The starting design is an antibody Fv that sits against a largely helical patch of an HTH cro/C1-type domain-containing protein, touching it with both chains. All structures here are computer models, and every effect on binding is predicted from them rather than measured.

Target: MNNFTEVLDTITRLIDSKKVSNYRIQKDTGVSYGAISELRNGKRKIKNLTLDTAEKLYNYQKQIDKENE

Starting design: VH: QVQLVQSGAEVKKPGASVKVSCKAFGYTFTEYDIHWVRQAPGQGLEWVGWIDPDDGGTNYAQKFQGRVTMTRDTSISTAYMELSRLRSDDTAVYYCARPYDYGDSPYYFDYWGQGTMVTVSS VL: DIQMTQSPSSVSASVGDRVTIACRASQSISSYLNWYQQRPGKAPQLLIYAASNLQSGVPSRFSGSGSGTDFTLTINSLQPEDFATYYCQQVYDLPVTFGGGTKLEIK

Modelled complex:
């Protein structure tokens, strides 16, 4: 597994889990509520995210992972 | 019964500051953000920002960045909005509002305070 | 910022009339648009969320439609209590933005 696959898988965990609401994600990351909703309903693809957005979502899920340790 | 109750009307001179309070009733104060929206007389609605009562985090509209400070006191379930260096065009009714989030559906403001008139005049 | 343009800015109508209010977003906001009613001297109250869903307790004479950039609020068979100002609101992205409002007046 390369580093890009790990990033995609990590963001996928955030999007698929739905344990964290779209509102909370926007609040904690600054990523648009609408963008999160479109990722979750399939209208937007994780692979097509800008690097900036991908980093925000990745770091957010990694922080959740650390808090759950 | 959910209710947001705001402090009374204020009259201020240009250059002063004002601090408006919003006290929450009927729900767990730390579970919902408080958004602030203002309305100049005869005008539309303008979003000022939000505060998270749990950790004190804030997000301000760019127009107000540097002049607005949002705080809270969780012991009395009260949020505050302070606006500094007041100008006459800050004259408005200031509302607090609670966002309700349905997860996959867009959120909306389900409860609003009654509004606080702030008048800035020389 | 996402700009919301409402039209008309005001409308005069009679009890029993049908009124349509338009709201246009400067970019696609999917269906992430809410409608509020504001009576004079009162805070706004939610009418419709997610473009087309009536809030609990709102009369069925109110309806909303649209997605993307173009949205409509329709009031069928106006009642005396419907004379108020109406605002659309987008929640697709921050900052939250509102339309300029439509004042509905009795003829």
């Amino acid at each position: 597994m390369n580093n890009f696959t790990e990033v995609l898988d990590t963001i996928t965990r955030l999007i698929d889990s739905k344990k964290v609401s779209n509102y909370r994600i926007q609040k904690d990351t600054g990523v648009s509520y609408g963008a999160i909703s479109e990722l979750r309903n399939g209208k937007r693809k994780i692979k097509n995210l800008t690097l900036d957005t991908a980093e925000k979502l990745y770091n957010y899920q990694k922080q959740i992972d650390k808090e759950n340790e | 019964q959910v209710q947001l109750v705001q402090s009374g009307a204020e009259v201020k001179k240009p250059g002063a500051s004002v601090k408006v309070s919003c006290k929450a009733f009927g729900y767990t104060f730390t579970e919902y953000d408080i958004h602030w929206v203002r309305q100049a007389p005869g005008q539309g609605l303008e979003w000022v920002g939000w505060i998270d009562p749990d950790d004190g985090g804030t997000n301000y509209a760019q127009k107000f960045q540097g002049r607005v400070t949002m705080t809270r006191d969780t012991s009395i379930s009260t949020a505050y909005m302070e606006l500094s260096r007041l100008r006459s065009d800050d004259t408005a009714v200031y509302y607090c509002a609670r966002p309700y989030d349905y997860g996959d559906s867009p959120y909306y403001f389900d409860y609003w305070g009654q509004g606080t008139m702030v008048t800035v005049s020389s | 910022d996402i700009q919301m343009t409402q039209s008309p800015s005001s409308v005069s109508a009679s009890v029993g009339d049908r009124v349509t209010i338009a709201c246009r977003a400067s970019q696609s906001i999917s269906s992430y648009l809410n409608w509020y009613q504001q009576r004079p001297g009162k805070a706004p109250q939610l009418l419709i969320y997610a473009a087309s869903n009536l809030q609990s307790g709102v009369p069925s004479r109110f309806s909303g439609s649209g997605s993307g950039t173009d949205f409509t609020l329709t009031i069928n068979s106006l009642q005396p209590e419907d004379f108020a100002t109406y605002y659309c609101q987008q929640v697709y992205d921050l900052p939250v933005t509102f339309g300029g409002g439509t004042k509905l007046e009795i003829k």

Antibody residues carry H: or L: for the heavy or light chain and are numbered sequentially along each, while target residues have no prefix.

The heavy chain gathers around Tyr23 and Lys27. H:Asp33 and H:His35 hydrogen-bond to Tyr23, while H:Pro99, H:Asp101 and H:Tyr107 lie against it. Lys27 rests on H:Trp50 and forms salt bridges with H:Asp33 and H:Asp52. In the light chain, L:Tyr32 meets Gly34 and Ser37, L:Tyr92 reaches from the backbone around Tyr33 to Glu38 and Arg44, and L:Leu94 touches Gln26.

Trial 1 makes L:Tyr32His/L:Leu94Ile, and predicted binding is improved. In CDR-L1, the smaller histidine ring settles against Tyr33, whereas the tyrosine lay on Gly34 and hydrogen-bonded to Ser37. In CDR-L3, isoleucine keeps leucine's contact with Gln26. Elsewhere, H:Asp52 loses a salt bridge to Arg24. A better light-chain fit may outweigh that loss, but neither mutation can be credited alone. Both are carried forward.

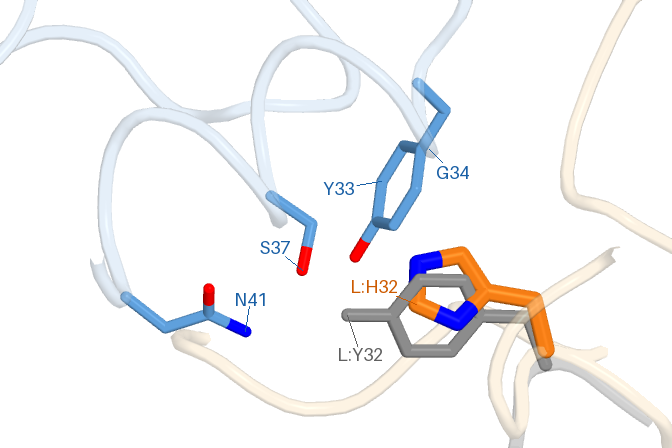
L:Tyr32His beside Tyr33, Gly34 and Ser37, with the old side chain gray, the new one orange and target residues blue. Dashes in these pictures mark polar contacts in a single prediction; only those that persist from model to model count as bonds in the text.

Trial 2, H:Ser105Thr/L:Tyr92Arg, ranks far worse than the best design so far. H:Ser105 had a backbone hydrogen bond to Tyr33. L:Tyr92 paired its backbone with those of Tyr33 and Gly34, lay against Gly34 and Glu38, and hydrogen-bonded to Glu38 and Arg44. The variant cannot be placed reliably, so its contacts are unknown. Arginine might complement Glu38, but it removes the ring and brings a positive charge near Arg44.

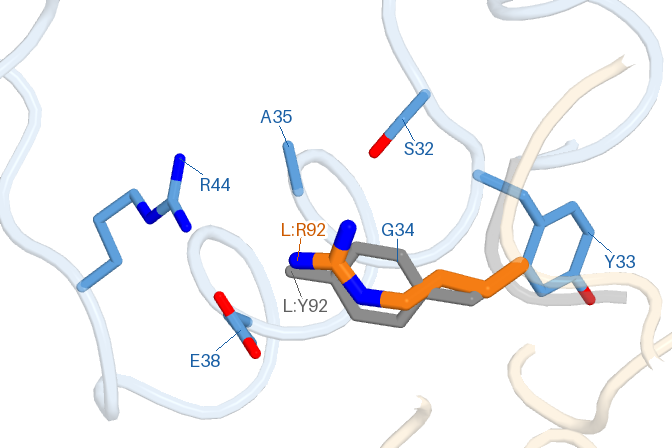
L:Tyr92Arg with Tyr33, Gly34, Glu38 and Arg44.

In trial 3, H:Asp33Gly is predicted to weaken binding greatly. This CDR-H1 aspartate touched both Tyr23 and Lys27, offering a hydrogen bond to the first and a negative charge to the second. No trustworthy pose emerges, but glycine has no side chain for either job, which probably explains the loss.

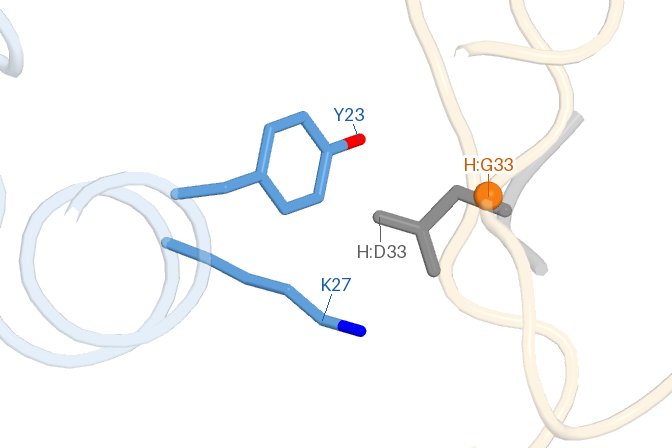
H:Asp33Gly laid onto the earlier design's pose, with Tyr23 and Lys27.

Trial 4 introduces H:Tyr107Gly, which is expected to give a much weaker binder. The CDR-H3 tyrosine nestled against Tyr23 and Tyr33. Glycine makes backbone hydrogen bonds to the same residues, yet these apparently cannot replace the surface that an aromatic ring buries.

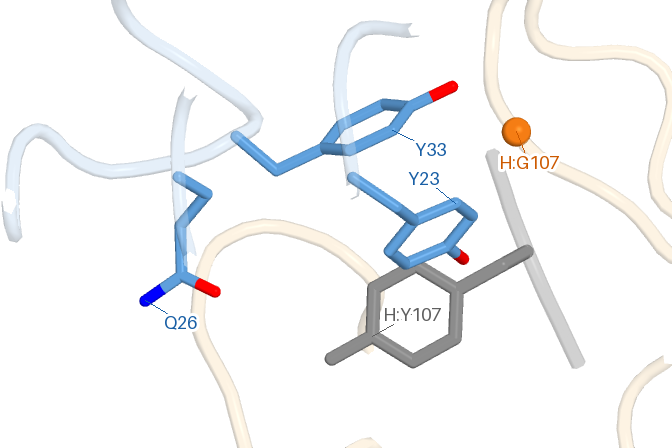
H:Tyr107Gly among Tyr23, Gln26 and Tyr33.

With L:Ser30Phe/L:Tyr92Lys in trial 5, predicted binding is sharply reduced. In the best design so far, both replaced residues hydrogen-bond to Glu38. The new arrangement is uncertain, but a phenylalanine side chain in CDR-L1 cannot make that bond, and lysine lacks tyrosine's flat ring. Either change could be responsible.

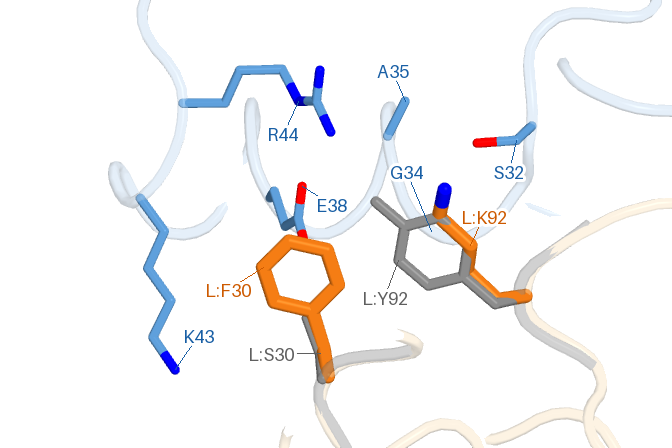
L:Ser30Phe/L:Tyr92Lys overlaid on the earlier pose, near Gly34, Glu38, Lys43 and Arg44.

Trial 6 tests L:Ser30Lys/L:Tyr92Lys and also ranks far worse, again without a dependable pose. Lysines look like natural partners for Glu38, but Lys43 and Arg44 lie nearby and may repel them. The shared loss of L:Tyr92 is another plausible cause.

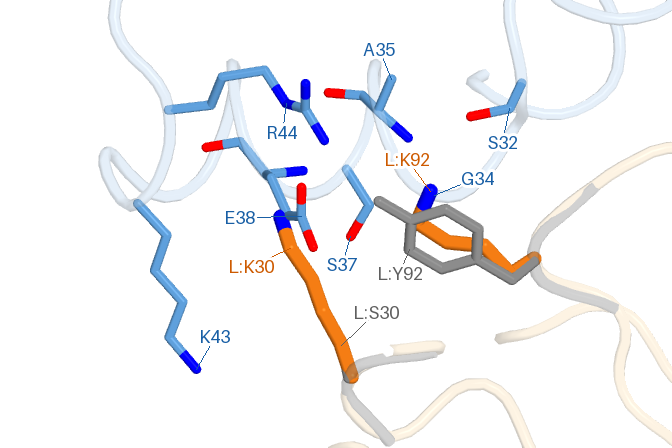
L:Ser30Lys/L:Tyr92Lys overlaid on the earlier pose, near Ser37, Glu38, Lys43 and Arg44.

Trial 7 makes L:Tyr92Gln alone, and it is predicted to be strongly deleterious. Glutamine retains the backbone pairing with Tyr33 and Gly34 and still touches Gly34, but it no longer engages Glu38 or Arg44. H:Asp101 also loses its hydrogen bond to Tyr33. This single mutation suggests that the backbone pairing is insufficient without tyrosine's ring and hydroxyl, a reading that fits the arginine and lysine variants too.

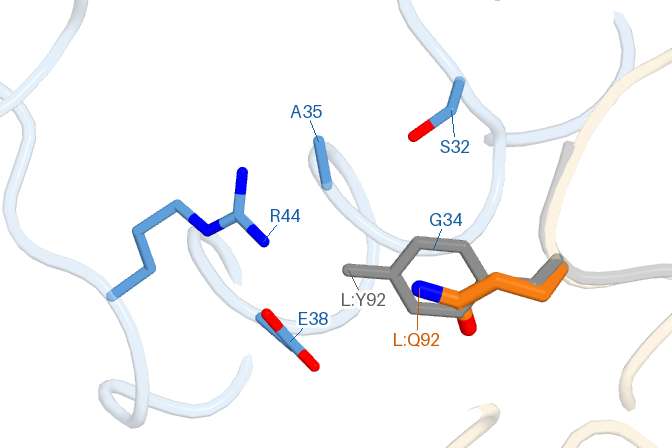
L:Tyr92Gln with Gly34, Glu38 and Arg44.

In trial 8, H:Asp52Val/H:Tyr107Gly yields what is expected to be a far weaker binder. The model does not settle on a placement, but valine cannot keep the CDR-H2 salt bridge to Lys27, and glycine removes the ring that met Tyr23 and Tyr33. Because H:Tyr107Gly ranks far worse by itself, this trial says little about valine.

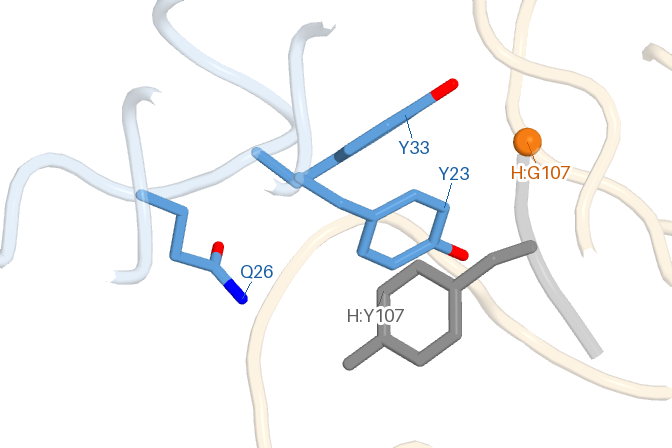
H:Tyr107Gly shown with Tyr23, Gln26 and Tyr33.

Trial 9, H:Asp52Ser/L:Ile94Val, is predicted to weaken binding substantially. Serine still hydrogen-bonds to Lys27 but gives up aspartate's salt bridge and packing, while the shorter valine only grazes Gln26. Lost charge pairing and looser packing may both contribute, and their shares cannot be separated.

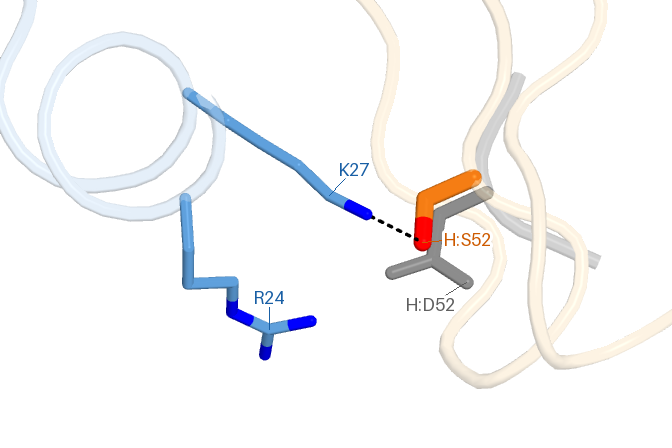
H:Asp52Ser beside Arg24 and Lys27.

For H:Asp52Gln/L:Ile94His in trial 10, predicted binding is greatly reduced. Glutamine puts a longer, neutral side chain where aspartate paired with Lys27, and histidine puts a polar ring where isoleucine touched Gln26. With no reliable structure, lost charge and poor fit remain only possibilities.

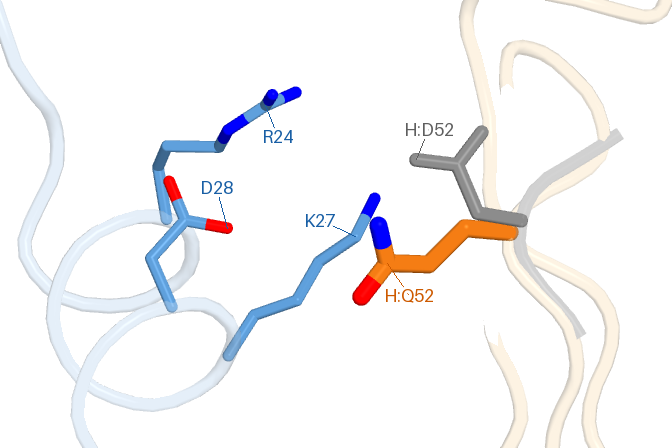
H:Asp52Gln placed on the earlier pose, with Arg24, Lys27 and Asp28.

Trial 11 combines H:Asp52Thr/L:Asp93Tyr and ranks far worse. Threonine removes the charge facing Lys27, and a bulky tyrosine replaces the aspartate resting on Ser32. The resulting pose is unclear. Every variant that neutralizes H:Asp52 fares badly, which suggests that its charge matters, although each also carries a second mutation.

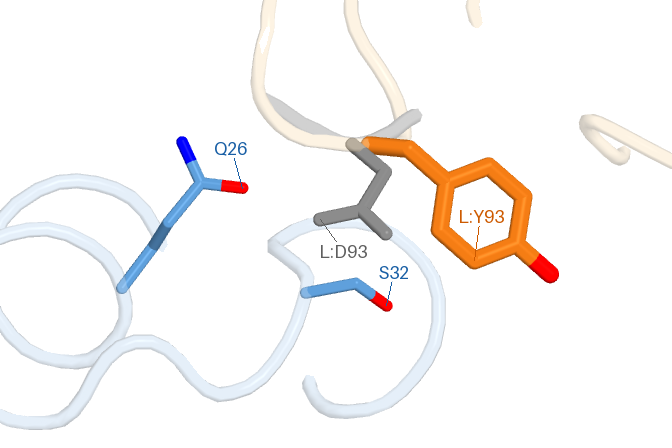
L:Asp93Tyr placed on the earlier pose, with Gln26 and Ser32.

In trial 12, H:Pro106Phe is predicted to be neutral. The CDR-H3 proline only brushed Tyr33, and phenylalanine makes a backbone hydrogen bond to it. The large ring seems to find little useful packing, and the mutation is not kept.

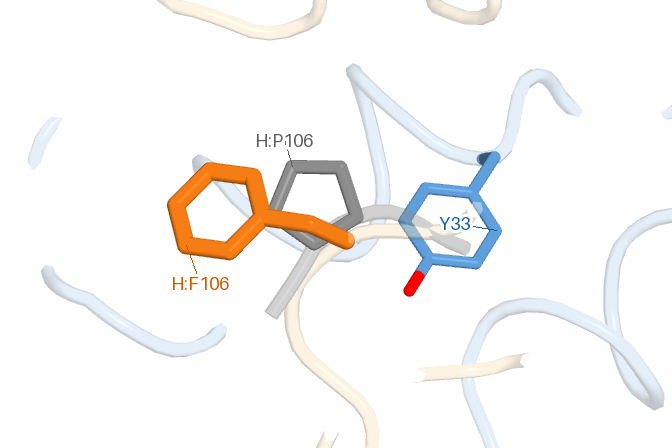
H:Pro106Phe next to Tyr33.

Trial 13 makes H:Pro99Gln, predicted to be highly deleterious. This proline sat against Tyr23, and the variant has no convincing pose. Proline both supplies a compact nonpolar surface and restricts the backbone, so a flexible, polar glutamine may disturb the contact, the shape of CDR-H3, or both.

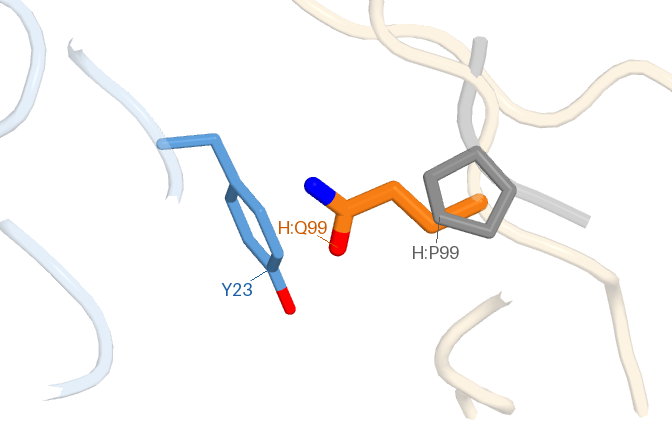
H:Pro99Gln next to Tyr23.

Trial 14, H:Ser105Asp, is predicted to strengthen binding. Aspartate keeps serine's backbone hydrogen bond to Tyr33, while H:Asp101 loses its own bond to that residue, so the contacts do not explain the gain. Longer-range attraction to the target's basic residues is one possibility. The mutation joins the best design so far.

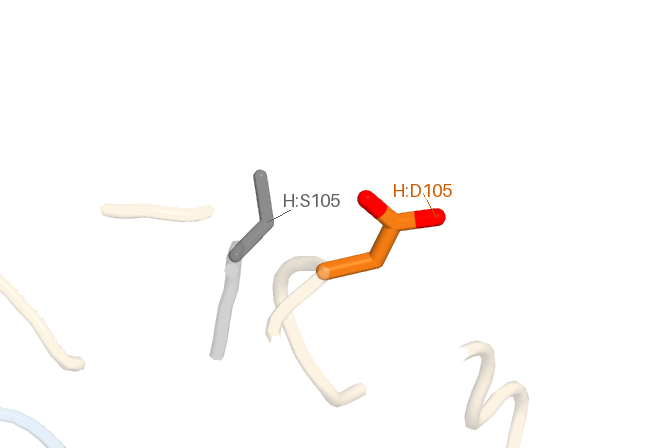
H:Ser105Asp, with no target residue close enough to be drawn.

Trial 15 tries H:Trp50Asp, which ranks worse. In place of tryptophan's packing against Lys27, this CDR-H2 aspartate forms a salt bridge with it, and also touches and hydrogen-bonds to Tyr23. H:Asp55 gains a salt bridge to Arg24, H:Gly103 pairs with the backbone of Asn22, and H:His35 now leans on Tyr23. However, H:Asp33 and H:His35 lose their hydrogen bonds to Tyr23, and H:Asp33 no longer packs against Lys27. The new contacts apparently do not repay the loss of the broad ring and the original network, so tryptophan stays.

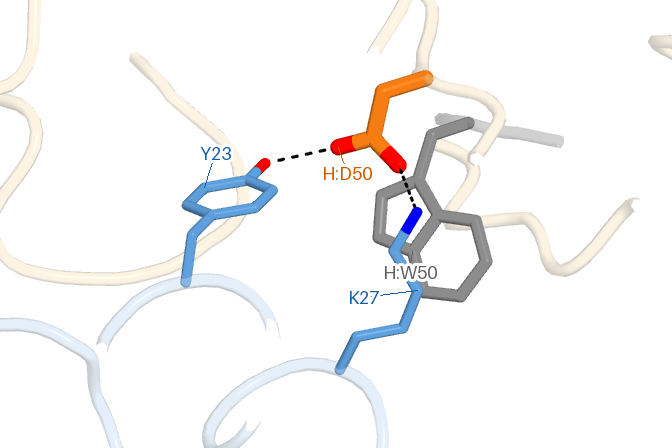
H:Trp50Asp with Tyr23 and Lys27.

The best design overall carries H:Ser105Asp/L:Tyr32His/L:Leu94Ile and ranks far better than the start. In its confidently modelled interface, L:His32 touches Tyr33 and hydrogen-bonds to Ser37, and H:Asp104 forms a salt bridge with Lys18.

Final design: VH: QVQLVQSGAEVKKPGASVKVSCKAFGYTFTEYDIHWVRQAPGQGLEWVGWIDPDDGGTNYAQKFQGRVTMTRDTSISTAYMELSRLRSDDTAVYYCARPYDYGDDPYYFDYWGQGTMVTVSS VL: DIQMTQSPSSVSASVGDRVTIACRASQSISSHLNWYQQRPGKAPQLLIYAASNLQSGVPSRFSGSGSGTDFTLTINSLQPEDFATYYCQQVYDIPVTFGGGTKLEIK

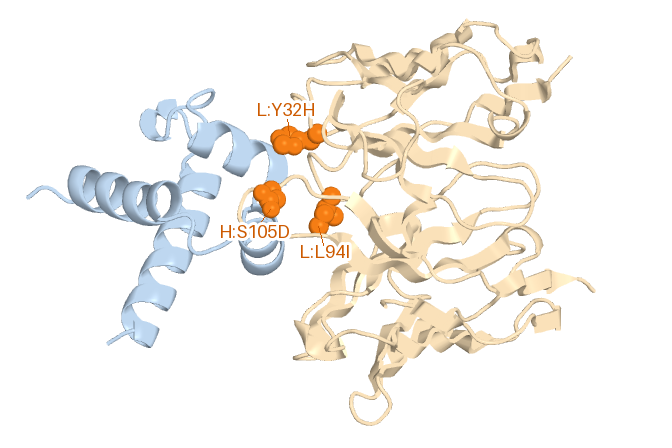
The whole final complex, with the target pale blue, the binder pale orange and the side chains that differ from the start as orange spheres.

Against this target, the predictions favor ring-shaped side chains for packing and acids around Lys27. Single mutations give the clearest support to aspartate at H:33 spanning Tyr23 and Lys27, proline at H:99 against Tyr23, tyrosine at H:107 against Tyr23 and Tyr33, and tyrosine at L:92 reaching Glu38 and Arg44. They also favor tryptophan at H:50 and aspartate at H:105. Paired mutations point, less certainly, to aspartate at H:52, histidine at L:32 and isoleucine at L:94, while H:106 tolerates phenylalanine on its own. The predictions argue against neutralizing the acids beside Lys27, replacing L:Tyr92 with a basic residue, or trading aromatic packing at H:50 and H:107 for polar contacts.